Engineer: The target is mRNA interferase from endosymbiont GvMRE of Glomus versiforme.

Target sequence: MVKMKKSNKDNVRSTVSKGEVYWFDPLKKTEENVSPLVVILSGKVHNKFSSNVIFNTASSQNVETVRKFFEVACEIANKKIKVSASVIHMLRKKTFLEKAIYLGELRPEKVKEINEKIKLILDLD

Starting binder sequence: MSSELRLRRLFRANAELVGEEDARTLLRIAEEGYRSGQLRRVAREIFRERGWDVEEFSIALDRAERFGLSEEDAVALILLQFLREDQRRRRRR

In silico complex, binder last:
Amino acid sequence: MVKMKKSNKDNVRSTVSKGEVYWFDPLKKTEENVSPLVVILSGKVHNKFSSNVIFNTASSQNVETVRKFFEVACEIANKKIKVSASVIHMLRKKTFLEKAIYLGELRPEKVKEINEKIKLILDLD
Amino acid sequence: MSSELRLRRLFRANAELVGEEDARTLLRIAEEGYRSGQLRRVAREIFRERGWDVEEFSIALDRAERFGLSEEDAVALILLQFLREDQRRRRRR
């Protein structure tokens, strides 16, 4: 029997996980001030069943000045970044996955720190 | 972690999405370019060979460096991004 052909979906990542860091620069514009670094915020159930992904933005610039209530100092691939807990975006999962480049995962304690700041920012218990 | 290990990690982490064989090929070429101090030149040659727009490489590199990425990280991300887009185009027809 001839070896079975891969399905046309084999090369598309089907989901993301909370705490993953991506480079997402869909327009590649030189004049954009928006950082192309993003950190997945949405949890396991949302990521599995929703057609959307939810994420925070992060920056590798000015990482020595971290706003106490809104930002979390993190590290990815031995590079310092800061995550903006108050900057939350949502996009179609398919659109995100078609262009995003995976960089790695944040340490669990940093994901927890981001969660704590989101609770304070949104007045959640 | 050394810059060479970071190049390898980036290509490995994205290899499934951008194509395993192409990712290995570009990684080897990029590693040699990095070791010889000619990474930027080698990346431009990859763009020419694959029919990718060299001007777009220059724009993307400038943007990545303005956001604080090292040359090797920027080149790796750019090559992976264009390879991903190239593989997507070949599948659409």
């Amino acid at each position: 029997m001839v070896k079975m052909k891969k399905s046309n979906k084999d090369n598309v990542r089907s989901t993301v996980s909370k705490g993953e860091v991506y480079w997402f620069d869909p327009l590649k514009k030189t004049e954009e001030n928006v950082s192309p670094l993003v950190v997945i915020l949405s949890g396991k159930v949302h990521n599995k069943f929703s057609s959307n992904v939810i994420f925070n933005t992060a920056s590798s610039q000015n990482v020595e000045t971290v706003r106490k209530f809104f930002e979390v100092a993190c590290e990815i691939a031995n590079k310092k970044i800061k995550v903006s807990a108050s900057v939350i975006h949502m996009l179609r999962k398919k659109t995100f996955l078609e262009k995003a480049i995976y960089l790695g995962e944040l340490r669990p304690e940093k994901v927890k720190e981001i969660n704590e700041k989101i609770k304070l920012i949104l007045d959640l218990d | 972690m050394s810059s060479e290990l970071r190049l390898r990690r980036l290509f490995r982490a994205n290899a499934e999405l951008v194509g395993e064989e192409d990712a290995r090929t570009l990684l080897r070429i990029a590693e040699e370019g990095y070791r010889s101090g000619q990474l930027r030149r080698v990346a431009r040659e990859i763009f020419r060979e694959r029919g990718w727009d060299v001007e777009e490489f220059s724009i993307a590199l400038d943007r990545a460096e303005r956001f604080g990425l090292s040359e090797e990280d920027a080149v790796a991300l750019i090559l992976l991004q264009f390879l991903r887009e190239d593989q997507r185009r070949r599948r659409r027809r």

Analyst: All the structures and binding outcomes here are computed predictions, not measurements.

Engineer: What does A13->Q/L17->A do in the binder's first helix? A13 rests against target Y102, and L17 against target V12 and R13.

Analyst: Predicted affinity rises, and this variant becomes the parent. Q13 still lies against Y102, while A17 has no lasting contact. Elsewhere, binder D73 gains a salt bridge to target K79, binder R6 meets that same lysine, and binder R63 hydrogen-bonds to the target's K28 backbone. The binder may settle differently as a whole, but neither swap can be credited alone.

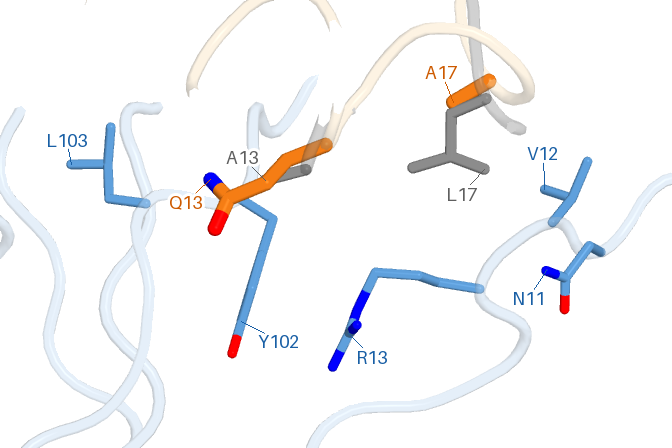
A13->Q/L17->A near target V12, R13 and Y102, with old side chains gray, new ones orange and target residues blue. Only one of the repeated predictions is pictured each time, with dashes for its possible hydrogen bonds; only those that persist from model to model count as bonds in the text.

Engineer: And R63->Y, in helix 4? That arginine forms a salt bridge with target D25, touches P36 and bonds to the K28 backbone.

Analyst: It is a large predicted loss, with no reliable placement of the binder. Tyrosine lacks the charge to pair with D25, and its rigid ring probably cannot follow arginine's path into this target loop.

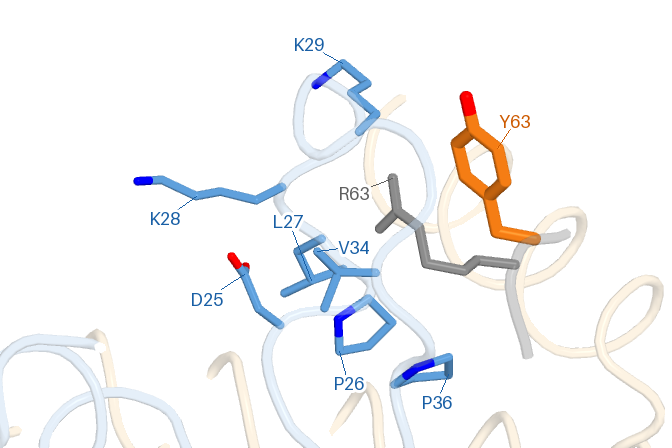
R63->Y beside target D25, K28 and P36.

Engineer: What about E45->R/S58->E, in helices 3 and 4? Neither position keeps in touch with the target.

Analyst: Predicted affinity is essentially unchanged, so the parent stays. The new side chains make no steady contact either, which probably explains why the charge changes matter little.

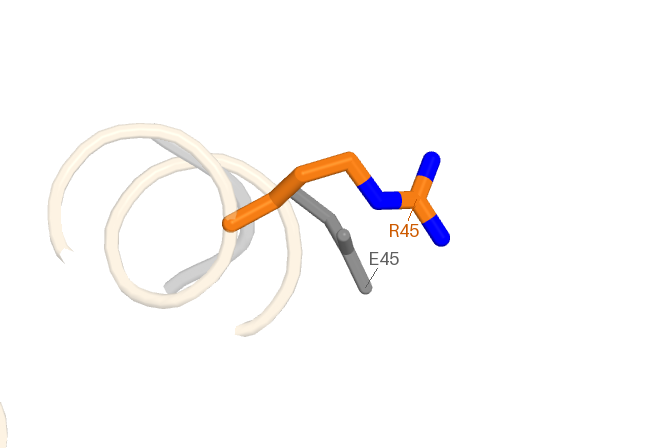
E45->R, with no target residue close enough to draw.

Engineer: Take N14->Q/R88->H. Binder N14 hydrogen-bonds to the backbone of target Y102, and R88, in helix 5, forms a salt bridge with target E98.

Analyst: The pair is predicted to be tolerated, with no real gain, and is not kept. Q14 only grazes target I101, while H88 lies against target V12 and E98. Both polar links seem dispensable, unless the new packing compensates for them.

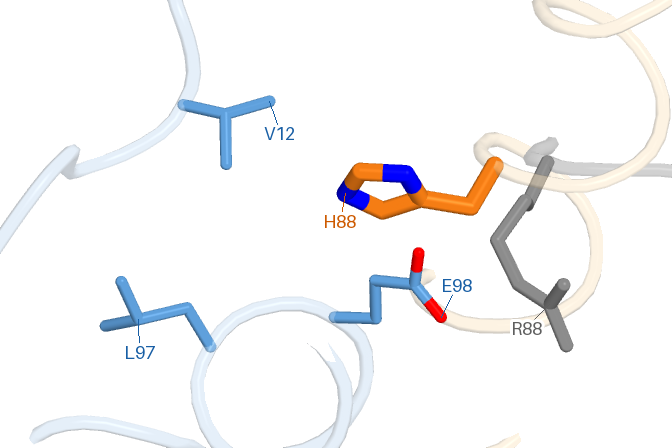
R88->H near target V12, L97 and E98.

Engineer: How does E16->S/F67->L fare? E16 skims target D10 to V12. F67, at the end of helix 4, covers target N33 to P36, and its backbone bonds to S59, S60 and Q61.

Analyst: It is predicted to bind far more weakly, and no convincing complex emerges. I suspect F67->L, since leucine cannot cover as much surface as the ring, but the two swaps are not separated.

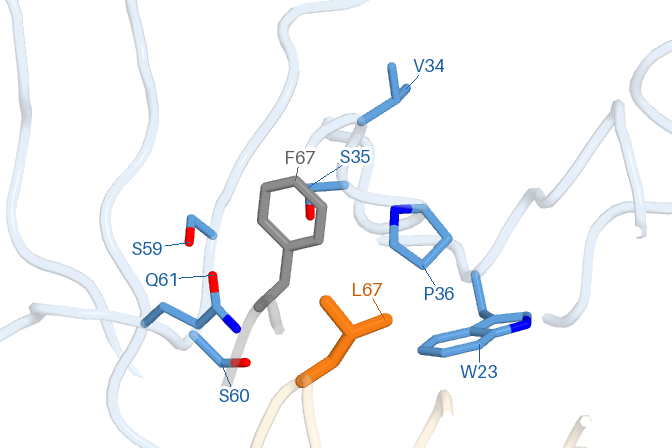
F67->L beside target V34, S35, P36, S60 and Q61.

Engineer: Then R63->I/L69->M? R63 holds target D25, and L69, in the loop after helix 4, nestles against target W23 and L37.

Analyst: Predicted affinity falls sharply, leaving the binding position uncertain. Isoleucine can supply neither the salt bridge nor the side-chain hydrogen bond. That could account for the whole loss, so we learn little about methionine at 69.

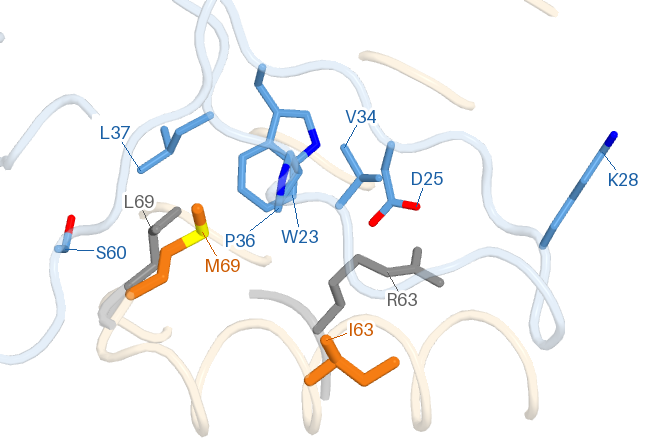
R63->I/L69->M laid onto the parent's pose, near target W23, D25 and L37.

Engineer: What happens with M1->L? The binder's first residue leans on target N78.

Analyst: There is no appreciable predicted change, and the parent is retained. Leucine only brushes N78, and binder R91 picks up a salt bridge with target D10. A contact at the flexible chain end probably contributes little.

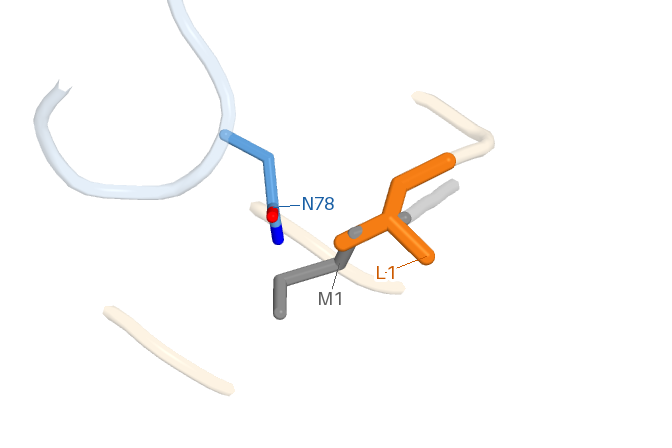
M1->L next to target N78.

Engineer: And D73->S, in helix 5, where the aspartate pairs with target K79?

Analyst: That swap is predicted to be severely damaging, and the binder finds no dependable pose. Serine is shorter and neutral, so the likely cause is that K79 loses its acidic partner in this parent.

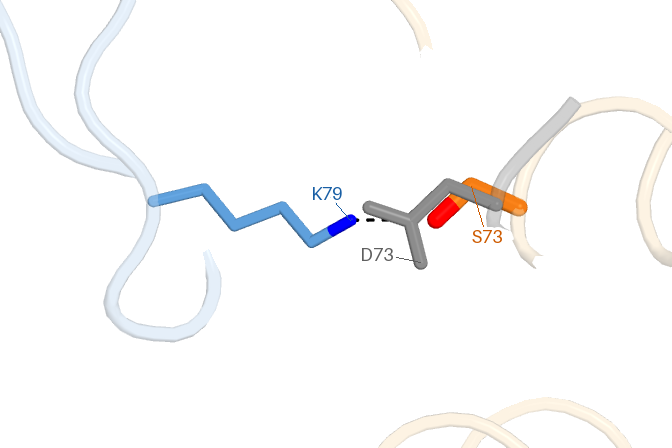
D73->S near target K79.

Engineer: Consider R63->M/R88->K. These arginines pair with target D25 and E98, respectively.

Analyst: The result is a heavy predicted loss, without a trustworthy structure. Lysine keeps the charge at 88, where even histidine is tolerated alongside N14->Q. Suspicion therefore falls on methionine at 63, which offers length and flexibility but no charge.

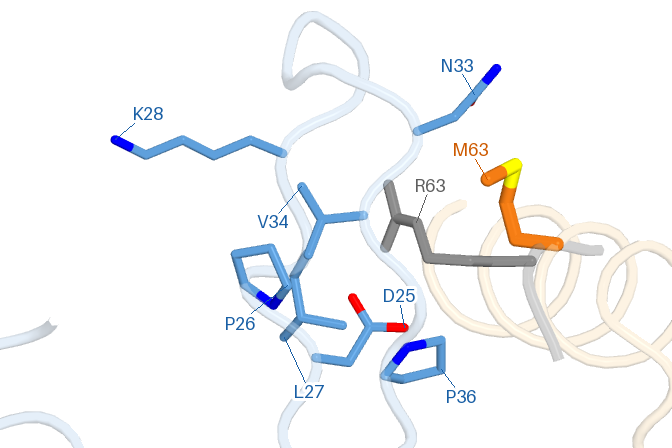
R63->M laid onto the parent's pose, near target D25, K28 and P36.

Engineer: What of E56->F/Q81->M? E56, in helix 4, grazes target L27. Q81, in helix 5, hydrogen-bonds to target W23 and the D25 backbone.

Analyst: This variant is predicted to bind much more weakly, with its placement unresolved. Methionine is close to glutamine in size but cannot replace the amide's hydrogen bonds. That is a plausible cause, though the bulky ring and lost charge at 56 could also matter.

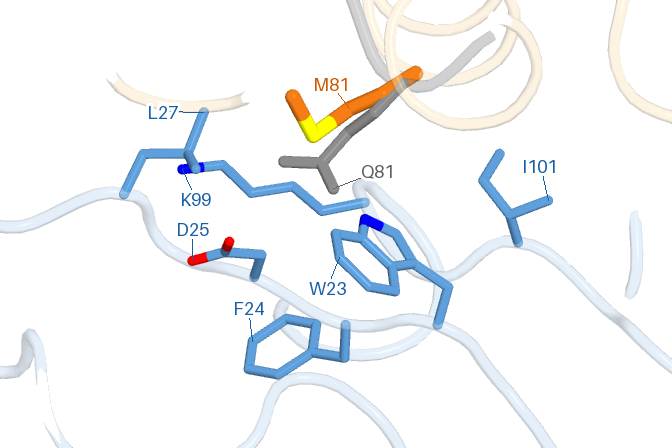
Q81->M near target W23, D25 and L27.

Engineer: How about R66->V? This helix 4 arginine makes only glancing contact with target N33 and Q61.

Analyst: Predicted affinity drops steeply, and no clear binding mode remains. Those light contacts don't explain it. Valine branches close to the backbone and suits helices poorly, so it might disturb the neighboring binder residue, F67.

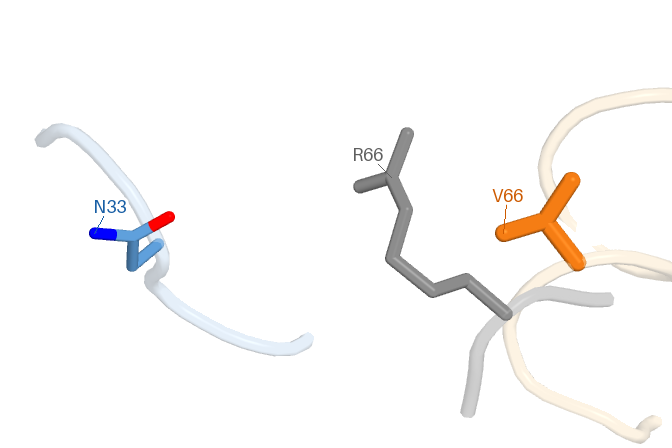
R66->V near target N33.

Engineer: And R63->Q, again at the arginine that engages target D25 and the K28 backbone?

Analyst: It too is predicted to be very damaging, yielding no credible complex. Glutamine can donate hydrogen bonds but is shorter and uncharged. Since this swap comes alone, it suggests that polarity is insufficient and the site needs arginine's charge, reach or both.

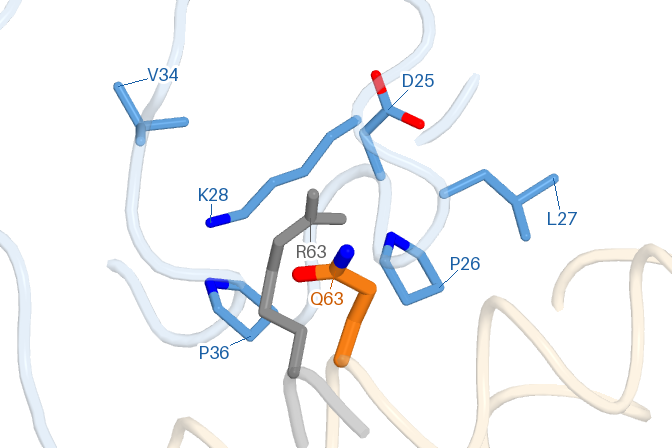
R63->Q beside target D25, K28 and P36.

Engineer: What does R63->Y/G68->I give? Besides the D25 partner, it changes a binder loop glycine lying lightly against target S60 and Q61.

Analyst: It gives a large predicted loss and no settled pose. Isoleucine could strain a turn that suits glycine, but R63->Y is already very damaging alone, so the effect at 68 is unknown.

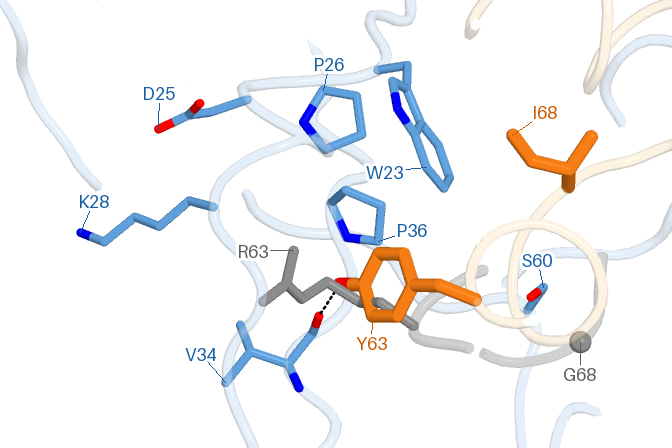
R63->Y/G68->I near target D25, P36 and S60.

Engineer: Take L10->F/A64->Y. L10, in helix 1, just reaches target Y102 and L103, while A64, in helix 4, sits against target W23.

Analyst: The pair is predicted to bind far more weakly, and the binder cannot be placed with confidence. Tyrosine may not fit where alanine's methyl group meets W23, although crowding by F10 is also possible.

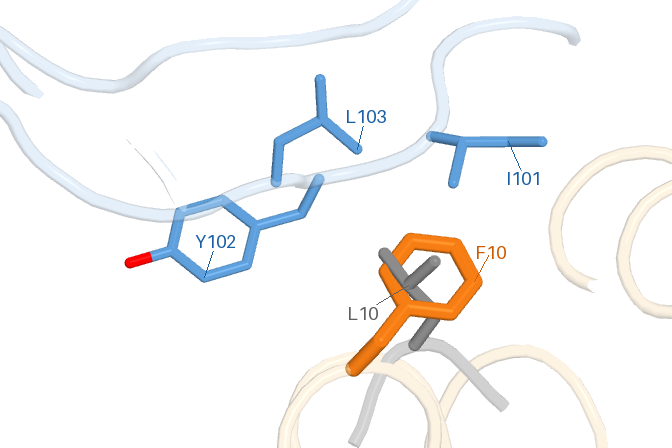
L10->F near target I101, Y102 and L103.

Engineer: What about A60->K/S70->D? Binder A60, in helix 4, lies at the fringe of target D25 and L27. S70, in the following loop, has no regular contact.

Analyst: Predicted affinity rises substantially, making this the new parent. K60 forms a salt bridge with D25 and hydrogen-bonds to the backbones of D25 and L27, while D70 pairs with target K79. Binder E56 and I59 also meet target K28 and K29, though R63 gives up its K28 backbone bond. Each swap supplies an opposite charge to a target residue that already seems important, so either or both could drive the gain.

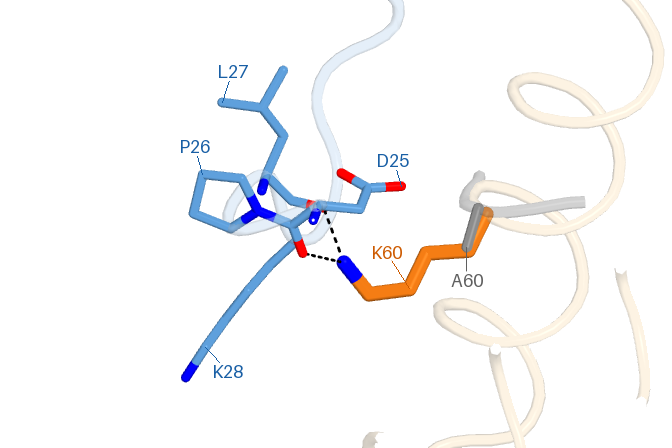
A60->K beside target D25, P26, L27 and K28.

Engineer: From there, how does Q13->R/E56->Q fare? Binder Q13 rests on target Y102, and E56 on target K28.

Analyst: It is a large predicted loss. Binder R13 keeps the Y102 contact and even bonds to the target's L103 backbone. However, Q56 only skims L27, binder I59 leaves K29, and K60 loses its L27 backbone bond. Removing an acid near the target's lysines may loosen that loop, but the swap at 13 could be responsible too.

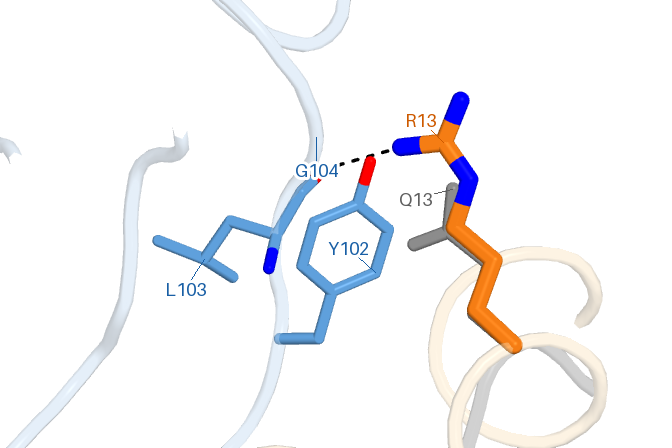
Q13->R near target Y102, L103 and G104.

Engineer: And Q87->R, a helix 5 position with no steady target contact?

Analyst: It is predicted to be advantageous and is carried into the parent. The arginine has no steady partner either, so the contacts leave this gain unexplained.

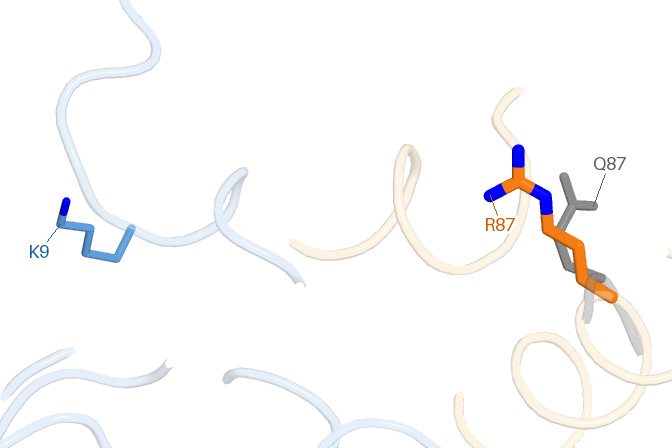
Q87->R, with target K9 nearby.

Engineer: What happens with Q13->A/E45->R? Binder Q13 lies against target Y102, and E45 is away from the interface.

Analyst: Predicted affinity falls a long way. A13 hardly reaches Y102, and R45 still has no partner. In helix 4, E56, I59 and K60 again lose their respective links to target K28, K29 and the L27 backbone. Because E45->R is tolerated with S58->E in an earlier parent, losing Q13 is the likelier cause, though that is not isolated.

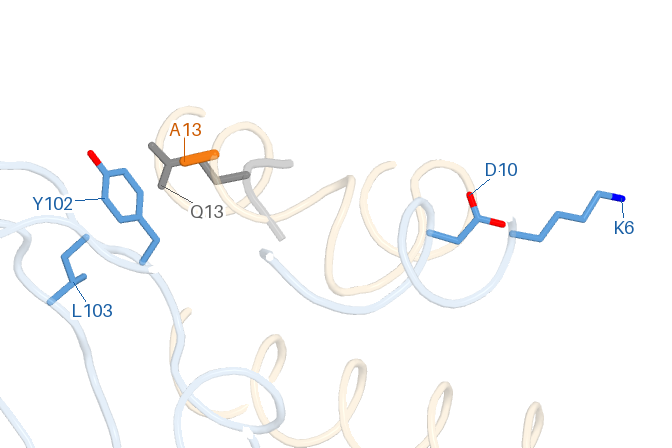
Q13->A near target Y102 and L103.

Engineer: What about R84->L, in helix 5? The arginine hydrogen-bonds to the backbones of target L97 and A100 and lies against E98 and I101.

Analyst: This variant is predicted to bind more tightly and becomes the parent. L84 fits against target E98, K99 and I101, while binder R88 takes over the bond to the L97 backbone. Leucine probably suits I101 and the hydrocarbon portions of the charged side chains, and it removes a positive charge near K99.

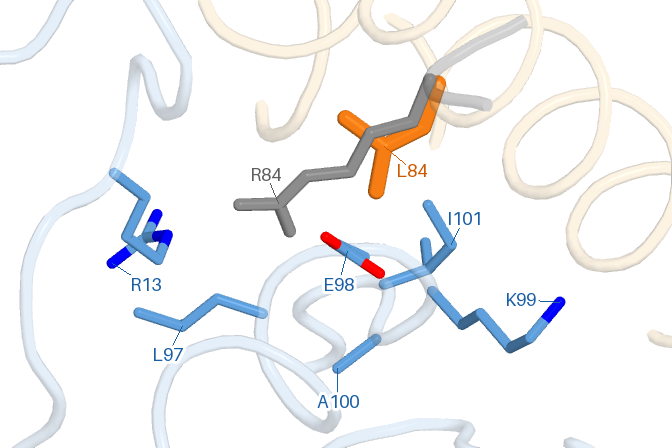
R84->L near target L97, E98, K99 and I101.

Engineer: Which design is best overall?

Analyst: That one, carrying A13->Q/L17->A/A60->K/S70->D/R84->L/Q87->R. It is predicted to bind far more tightly than the starting design, with a confidently modelled interface.

Final binder sequence: MSSELRLRRLFRQNAEAVGEEDARTLLRIAEEGYRSGQLRRVAREIFRERGWDVEEFSIKLDRAERFGLDEEDAVALILLQFLLEDRRRRRRR

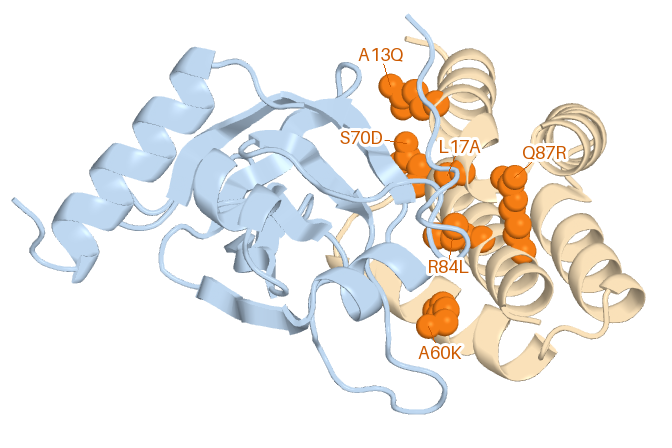
The final complex, with the target pale blue, the binder pale orange and side chains that differ from the start as orange spheres.

Engineer: So what does this target want from a binder?

Analyst: The predictions favor complementary charges at two places. Target D25 and its loop take long, positive side chains that also bond to backbone: binder R63, whose every tested replacement comes with a large predicted loss, and K60. Target K79 takes a nearby acid, D73 in an earlier parent and D70 in the final design. The evidence for K60 and D70 is joint.

Around those, the models favor close nonpolar packing: binder F67 over target N33 to P36, small A64 and L69 against W23, and L77, L80 and L84 around I101. Binder Q81 supplies an amide for W23 and the D25 backbone, Q13 rests on Y102, and E56 lies by K28. Apart from L84, support for these comes from modelled contacts or paired swaps. R87 is favored for no evident reason.

The predictions argue against neutral residues at binder 63, serine at 73 and valine at 66. Less certainly, they discourage shrinking 13 or 67, enlarging 10 or 64, and removing the acid at 56 or the amide at 81. Binder positions 1, 14, 58 and 88 appear more forgiving of the swaps tried.